The starting design is an antibody Fv directed at a glutathione peroxidase from Oxalobacteraceae. Its heavy-chain loops cover a hydrophobic patch and a neighbouring acidic site, while its light-chain loops meet a lysine-rich target loop. Every structure and change in binding described here is a computer prediction, and none has been measured.

Target: MNDIQNRPPLPDRLSVDPRSPYYNAAIFEHDVGIKLNNKEHFDVEEYCISEGWIKVPAGKALDRKGNPLMTKVKGTVEPFYR

Starting design: VH: EVQLVESGGGLVQPGGSLRLSCAASGFFLIVLRFHWVRQAPGKGLEWVAYINAGRGITSYADSVKGRFTISADTSKNTAYLQMNSLRAEDTAVYYCARRGYSPDSPSPRGRFYWGQGTLVTVSS VL: DIQMTQSPSSLSASVGDRVTITCRASQSGISSIAWYQQKPGKAPKLLIYSDDELDSGVPSRFSGSRSGTDFTLTISSLQPEDFATYYCQQRQNAYTLTFGQGTKVEIK

Modelled complex:
């Protein structure tokens, strides 16, 4: 019997940024994957299921602090535990 | 615990080939964005290559274009550097590095993590 | 491409000295820079990011500043553990890293 692993339900919206209200450290103790339109994406820093997007780097561009600019890519979002 | 572990260094003759690996563990979400940075003995740091495997993007320093190829295996959370047509000036410690988010050391913008390095010696 | 010219290439200093290291970008448009410390046989260690923000656990004697295309790392009172080589690093874009050539700080 496994385990029942103490894995929180994956929320509607989740961010890796600890300043975000959508950050959840307990979830990130586990391996989380993200699919967009049934294809796994690996460069995801935030997702929202109800609004249908993932947030990924927009390419080469940086902000004034030297962080990658982010963009939302629309589609059907499915987070999962590995 | 976050780890980056390089391997595959060694002694090779000029014109030869070598493949380096960088295995990553302990990060949030599989983020397949890696850099290779090298340091020749007694010299400074030189950026070599970058990959974003999720977006199919690679970038290379002019000194290695056409000779080196960076790749990644998402199932193993591992980046590779295939080095062909090696020259004496490629002799260096090769580090892999990546920006990452970790539950052990949360940071507003993530942290830039470095491996221990693997030595490549190109000599007759 | 933007190049970073670091000066001096080396310096000799005593414990307690104020040490200043400069990086100059070849053109404007640098978003920010980071500073790294490296001791022999070790990987570089981040000291300062975003021009002037100390990384976690870095002593307050380290500081960074920016004036135009000149970026400065200052050690206000050099300690024995600060003898190392220092590098500035900037990103022209999200795909690349550019390092200065380094400054070796040696005990006098």
């Amino acid at each position: 019997m496994n385990d029942i692993q103490n894995r929180p339900p994956l929320p509607d919206r989740l961010s890796v940024d600890p300043r975000s209200p959508y950050y959840n450290a307990a979830i990130f103790e586990h391996d989380v994957g993200i699919k967009l339109n049934n294809k796994e994406h690996f460069d995801v820093e935030e997702y929202c299921i109800s609004e249908g997007w993932i947030k990924v780097p927009a390419g080469k561009a940086l902000d004034r602090k030297g962080n990658p600019l982010m963009t939302k890519v629309k589609g059907t979002v499915e987070p999962f535990y590995r | 615990e976050v780890q980056l572990v390089e391997s595959g260094g060694g002694l090779v003759q000029p014109g030869g080939s070598l493949r380096l690996s960088c295995a990553a563990s302990g990060f949030f979400l599989i983020v397949l964005r890696f850099h290779w940075v090298r340091q020749a003995p007694g010299k400074g740091l030189e950026w070599v290559a970058y990959i974003n495997a999720g977006r199919g993007i690679t970038s290379y320093a002019d000194s290695v274009k056409g000779r080196f190829t960076i790749s990644a295996d998402t199932s193993k959370n591992t980046a590779y550097l295939q080095m062909n047509s090696l020259r004496a000036e490629d002799t260096a410690v090769y580090y892999c590095a990546r920006r990452g988010y970790s539950p052990d050391s949360p940071s507003p913008r993530g942290r830039f993590y470095w491996g221990q390095g693997t030595l490549v010696t190109v000599s007759s | 491409d933007i190049q970073m010219t670091q000066s001096p290439s080396s310096l000799s200093a005593s414990v307690g000295d104020r040490v200043t290291i400069t990086c100059r970008a070849s053109q404007s448009g640098i978003s920010s820079i980071a500073w790294y410390q490296q001791k022999p046989g070790k990987a570089p260690k981040l000291l300062i990011y975003s021009d002037d923000e100390l990384d976690s656990g870095v002593p307050s004697r380290f500081s960074g500043s920016r004036s135009g295309t000149d970026f400065t790392l200052t050690i206000s009172s050099l300690q024995p553990e600060d003898f190392a080589t220092y590098y500035c690093q900037q990103r022209q874009n999200a795909y690349t890293l550019t390092f200065g050539q380094g400054t070796k700080v040696e005990i006098k």

Residues are numbered sequentially along each chain, not by an antibody scheme. In CDR-H1, heavy-chain F28 and L29 lie against target V16 and F28, and heavy-chain R33 forms salt bridges with target D43 and E45. CDR-H3 touches target V16, P18, R19 and N67. The light-chain contacts run from target G59 to P68 and centre on target K60 and K65. Each candidate is compared with the reference, the best design so far, which at first is the starting design.

## Heavy-chain Y101->R

The calculation disfavors heavy-chain Y101->R, in CDR-H3, so the reference stands. The tyrosine rests against target V16, whereas the arginine cannot be placed reliably. A charged side chain is probably a poor substitute for an aromatic ring beside a valine.

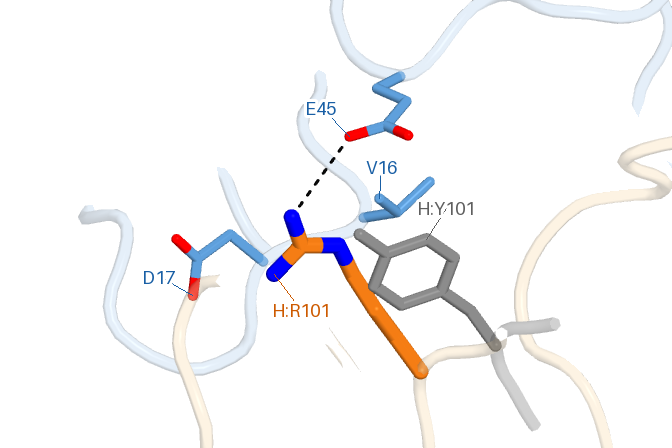
Heavy-chain Y101->R, with the old side chain in gray, the new one in orange, and target V16, D17 and E45 in blue. The close-ups each come from a single predicted structure, whose polar contacts are dashed; the discussion ignores those that don't recur across predictions.

## Heavy-chain N52->T

With heavy-chain N52->T in CDR-H2, the candidate is more likely to bind, by the model, and becomes the reference. The asparagine hydrogen-bonds to target D43, while the threonine simply fits against it. Meanwhile, heavy-chain I30 gains a contact with target I34 and a backbone hydrogen bond with target V44, and the backbone of heavy-chain L32 pairs with that of target F42. The benefit may therefore be indirect, with the compact threonine letting CDR-H1 settle along the target backbone.

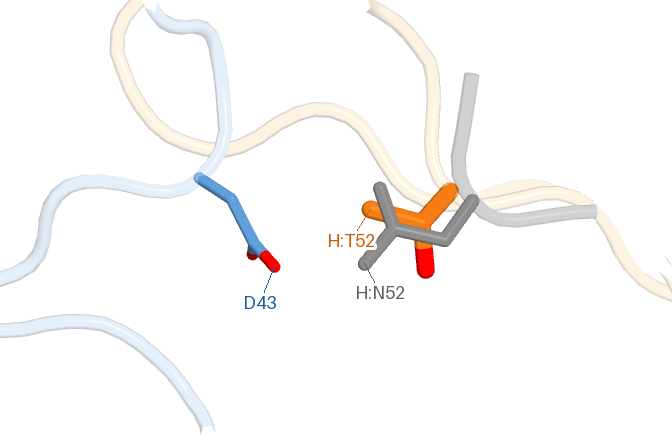
Heavy-chain N52->T beside target D43.

## Light-chain Y95->I

Light-chain Y95->I, in CDR-L3, makes binding less likely in the model and is dropped. The tyrosine lies over target G59 and K60, but the isoleucine's position is uncertain. Glycine leaves its backbone exposed, and a broad ring plausibly covers that surface better than a branched side chain does.

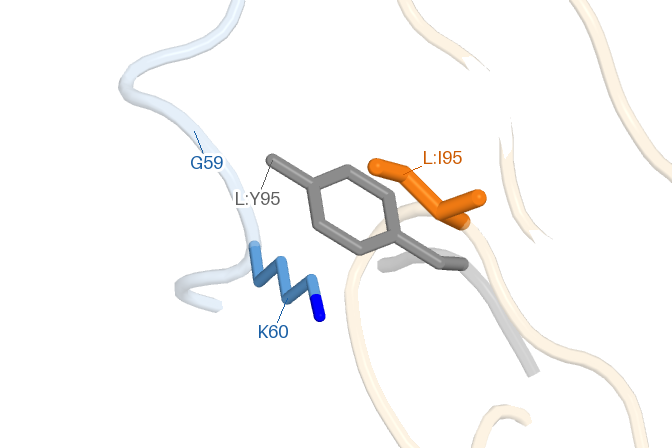
Light-chain Y95->I with target G59 and K60.

## Heavy-chain R109->Y

Heavy-chain R109->Y, in CDR-H3, is favored by the calculation and joins heavy-chain T52 in the reference. The arginine touches only target N67. The tyrosine keeps that contact, reaches target E45 and P68, and hydrogen-bonds to the proline's backbone. Elsewhere, heavy-chain V31 meets target V16, and heavy-chain R55 meets target D43. A rigid ring with a polar tip seems to fill this space better than a flexible, charged chain.

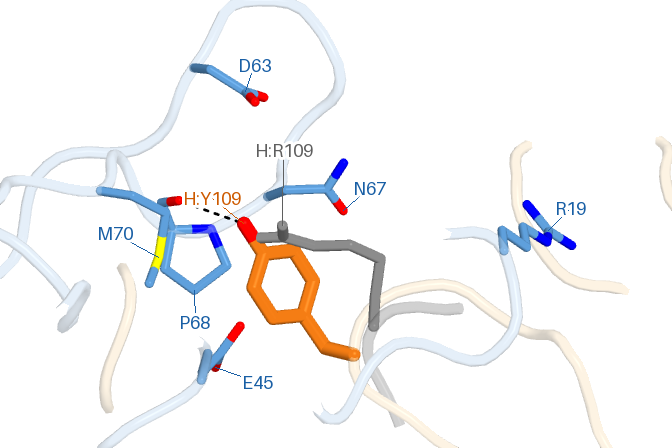
Heavy-chain R109->Y among target residues including E45, N67 and P68.

## Light-chain A94->D

The candidate carrying light-chain A94->D in CDR-L3 is far less likely to bind, by the model, and is set aside. The alanine nestles against target K60 and P68 and shares a backbone hydrogen bond with that lysine. The aspartate has no dependable placement. Although an acid near a lysine can look attractive, this spot probably lacks the room and the water that a carboxylate needs.

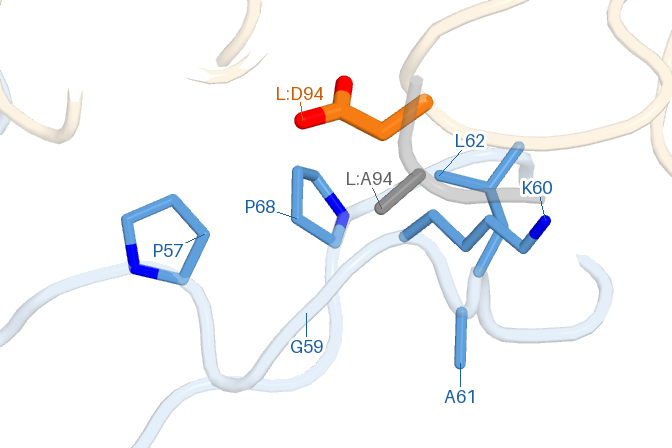
Light-chain A94->D and the target loop around K60 and P68.

## Heavy-chain R33->L

Heavy-chain R33->L, in CDR-H1, is strongly disfavored by the calculation, and the arginine stays. In the reference it forms a salt bridge with target E45. Leucine, whose position the model leaves unresolved, cannot make that bond. The likely cost is an acidic site left facing a hydrophobic group in place of a positive partner.

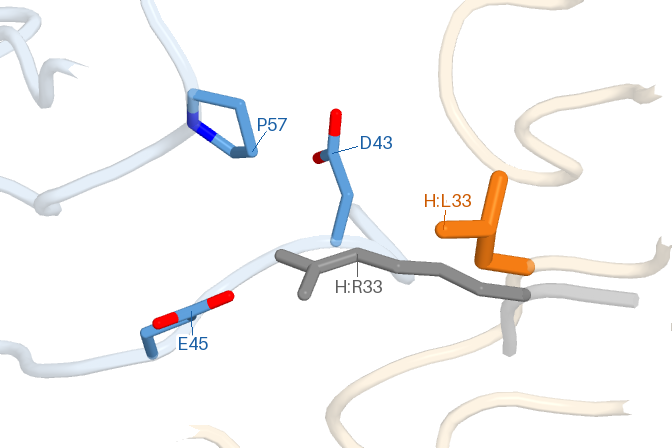
Heavy-chain R33->L with target D43, E45 and P57.

## Light-chain Y95->H

Light-chain Y95->H lowers the modelled likelihood of binding and is not kept. In the current reference, the tyrosine covers target G59 and K60 and hydrogen-bonds to the glycine's backbone. Histidine retains only the lysine contact. Together with the isoleucine result, this suggests that the position benefits from tyrosine's reach and hydroxyl, and that a ring alone is not enough.

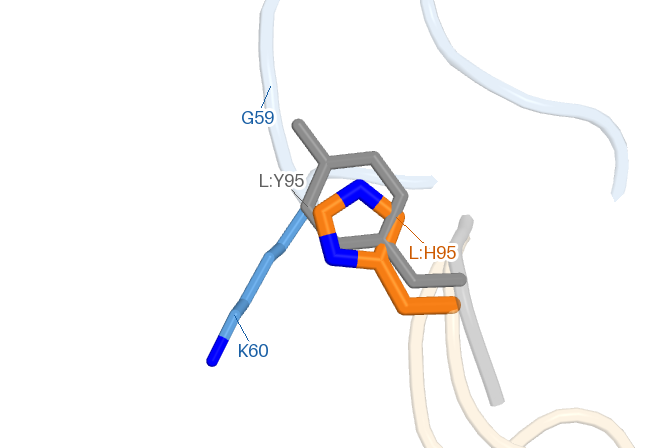
Light-chain Y95->H next to target G59 and K60.

## Heavy-chain L32->M

For heavy-chain L32->M, in CDR-H1, the calculation is favorable, and the mutation is carried forward with heavy-chain T52 and Y109. Both leucine and methionine lean on target F42 and make the same backbone hydrogen bond to it, so the contacts do not explain the gain. The unbranched, flexible methionine may simply conform better to the aromatic ring.

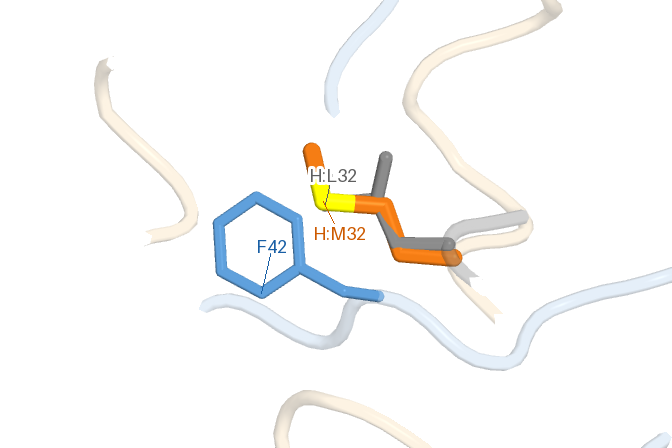
Heavy-chain L32->M beside target F42.

## Heavy-chain I30->N

Heavy-chain I30->N, in CDR-H1, leaves the candidate much less likely to bind, by the model, and the reference is unchanged. By now the isoleucine sits among target V16, F28, V32, G33 and I34, with its backbone hydrogen-bonded to target D43 and V44. The asparagine touches only target F42.

Heavy-chain F28 also loses target Y23, and heavy-chain V31 loses target V16, while new contacts from CDR-H3 prolines evidently fail to compensate. Burying a polar amide among hydrophobic residues is costly, which probably displaces the loop.

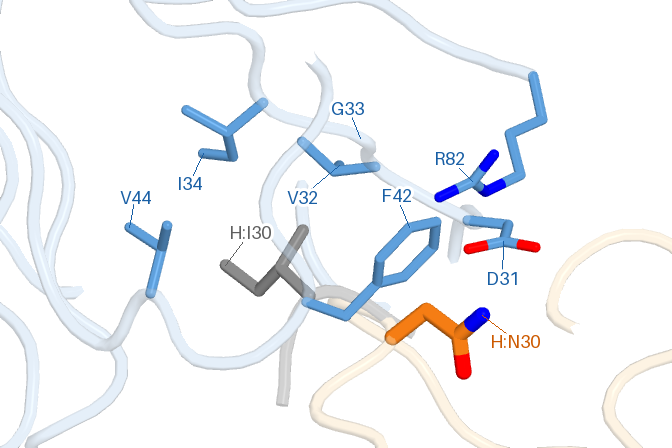
Heavy-chain I30->N among target residues including V32, I34, F42 and V44.

## Heavy-chain Y109->V

Heavy-chain Y109->V is disfavored by the calculation, so the tyrosine remains. In this reference the ring's only contact is target N67, which valine scarcely reaches. Heavy-chain P106 gains target P18, and light-chain S31 loses its hydrogen bond to target G66. Valine appears too short, but since the long arginine also trails tyrosine, shape probably matters as well as length.

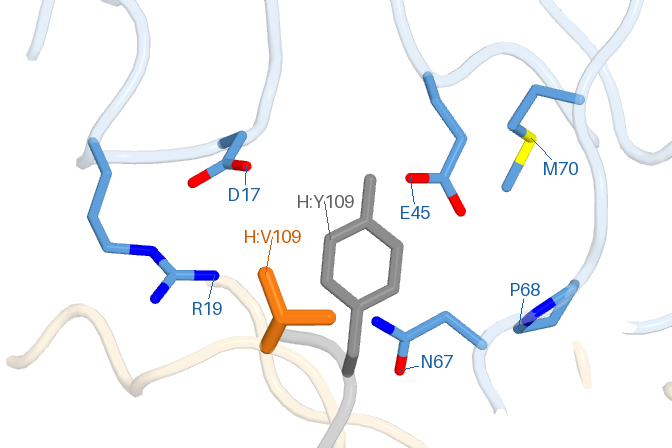
Heavy-chain Y109->V with target residues including N67, P68 and M70.

## Light-chain N93->D

With light-chain N93->D in CDR-L3, the model finds binding about as likely as before, and the reference is retained. Either side chain lies against target K60, and the aspartate forms no salt bridge with it. Light-chain S31 again loses its hydrogen bond to target G66. Placing opposite charges near each other does not guarantee a useful pair.

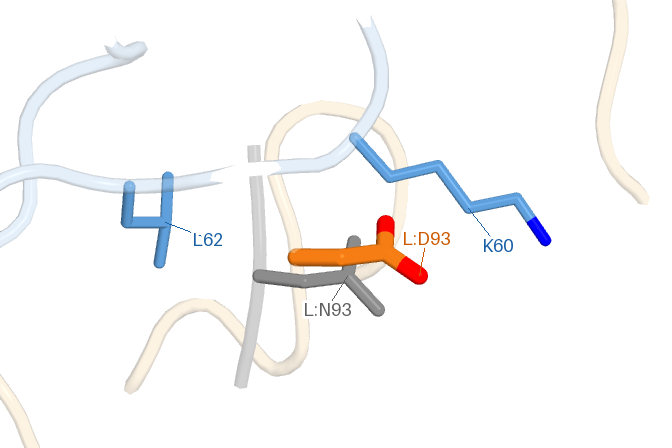
Light-chain N93->D near target K60 and L62.

## Light-chain S31->T

Light-chain S31->T, in CDR-L1, is neither favored nor disfavored by the calculation and is not adopted. Both residues carry a hydroxyl, touch target G66 and hydrogen-bond to its backbone. The threonine trades a contact with target K65 for one with target R64, apparently an even exchange.

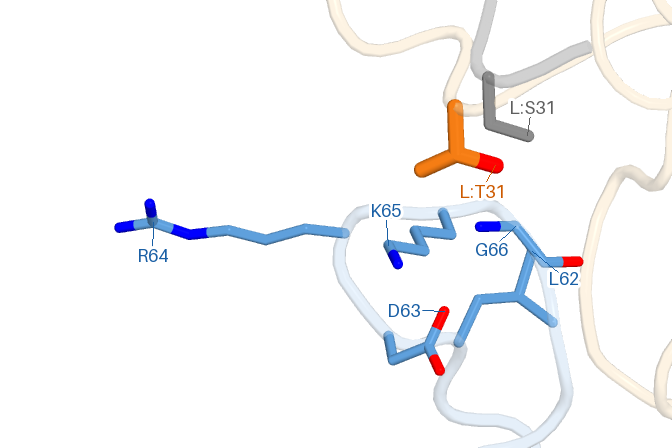
Light-chain S31->T along target residues L62 to G66.

## Heavy-chain R33->N

Heavy-chain R33->N gives a candidate that the model considers less likely to bind, and it is discarded. Here the arginine bridges to both target D43 and E45 and rests on target P57. The shorter, neutral asparagine holds no consistent contact. Since neither a hydrophobic nor a neutral polar replacement serves, the site appears to call for positive charge on a long side chain.

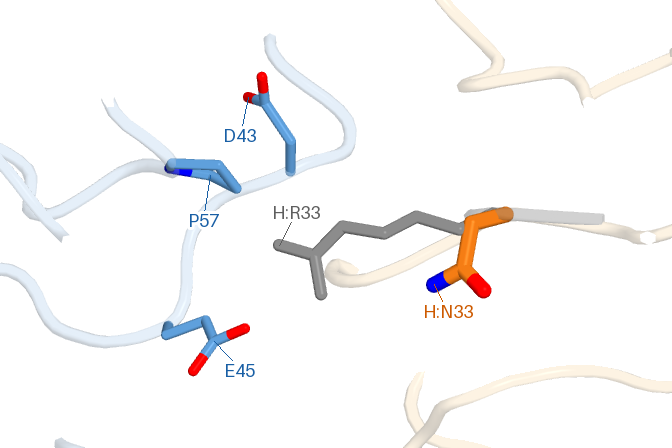
Heavy-chain R33->N with target D43, E45 and P57.

## Heavy-chain M32->Y

Heavy-chain M32->Y is heavily disfavored by the calculation, and methionine stays. The tyrosine preserves the backbone hydrogen bond with target F42 but no longer packs against that residue. Heavy-chain F28 loses target V16 and Y23, and heavy-chain L29 loses target D31, although CDR-H3 gains contacts with target R19, P68 and M70. Where leucine and methionine both fit, the bulky ring seems to pry CDR-H1 off the hydrophobic patch.

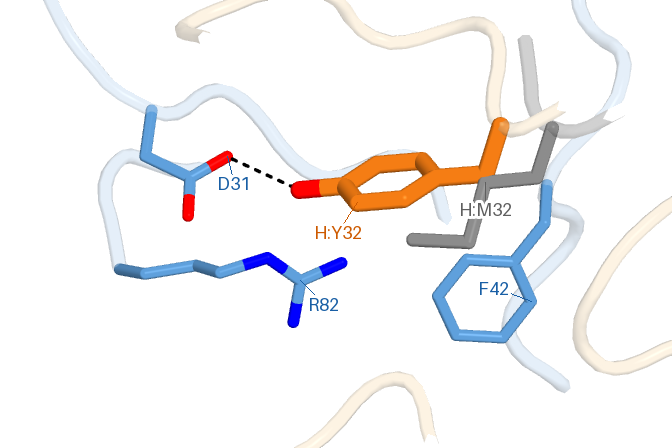
Heavy-chain M32->Y with target D31, F42 and R82.

## Light-chain R91->I

After light-chain R91->I, in CDR-L3, binding is less likely by the model, so the reference holds. The arginine spans target L62 and P68, while isoleucine reaches only the leucine. Heavy-chain Y101 gains target P18, and the hydrogen bond from light-chain S31 to target G66 disappears. The arginine makes no salt bridge with the target, so its value may lie in its length.

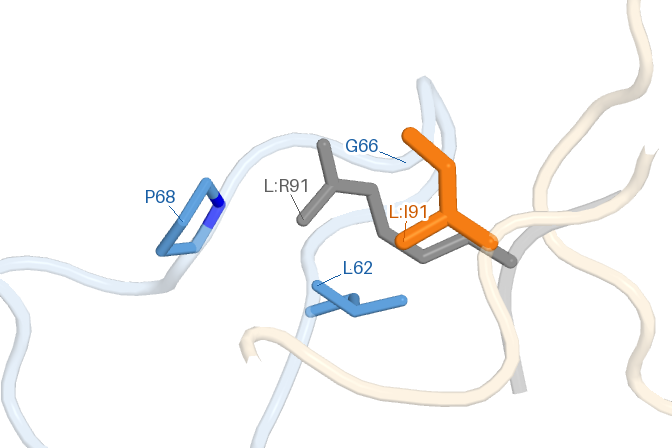
Light-chain R91->I near target L62, G66 and P68.

## Light-chain S31->A

Light-chain S31->A leaves the predicted likelihood of binding essentially unchanged, and serine is kept. Alanine still touches target K65 but gives up both the contact and the hydrogen bond with target G66, while heavy-chain Y109 picks up target M70. That hydrogen bond seems to contribute little, so its loss is an unlikely explanation for the heavy-chain Y109->V and light-chain R91->I results.

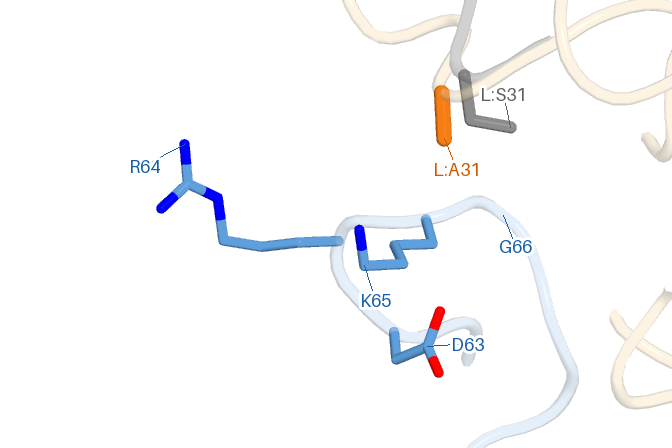
Light-chain S31->A along target residues D63 to G66.

## The resulting design and what the target wants

The best design combines heavy-chain N52->T, R109->Y and L32->M with the original light-chain sequence. By the model, it is far more likely to bind than the starting design, although its interface is predicted with only moderate confidence.

Final design: VH: EVQLVESGGGLVQPGGSLRLSCAASGFFLIVMRFHWVRQAPGKGLEWVAYITAGRGITSYADSVKGRFTISADTSKNTAYLQMNSLRAEDTAVYYCARRGYSPDSPSPYGRFYWGQGTLVTVSS VL: DIQMTQSPSSLSASVGDRVTITCRASQSGISSIAWYQQKPGKAPKLLIYSDDELDSGVPSRFSGSRSGTDFTLTISSLQPEDFATYYCQQRQNAYTLTFGQGTKVEIK

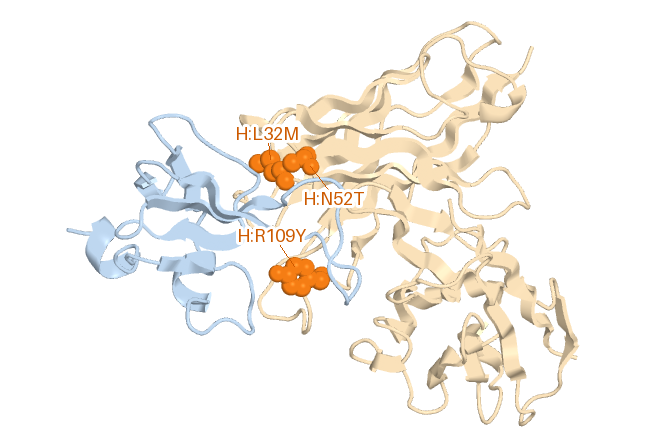
The whole final complex, with the target in pale blue, the binder in pale orange and the side chains that differ from the start as orange spheres.

The predictions favor a CDR-H1 that pairs its backbone with target F42 to V44 and covers the hydrophobic patch around target V16, F28 and I34. That calls for a hydrophobic residue such as isoleucine at heavy-chain 30 and a flexible one at heavy-chain 32, where methionine leads those tried. Heavy-chain R33 supplies the long, positive partner for target D43 and E45. Around this core, the calculation prefers a compact threonine at heavy-chain 52 and tyrosines at heavy-chain 101 and 109.

Against the target loop from G59 to P68, the predictions favor a long side chain at light-chain 91, a small one at light-chain 94 and tyrosine at light-chain 95. Light-chain 31 and 93 tolerate the modest changes tried, without gain.

The largest predicted penalties come from a polar residue at heavy-chain 30, a bulky ring at heavy-chain 32, a hydrophobic replacement for heavy-chain R33 and an acid at light-chain 94. Avoid these above all, and keep the interface tyrosines, since the calculation disfavors every replacement tried for them.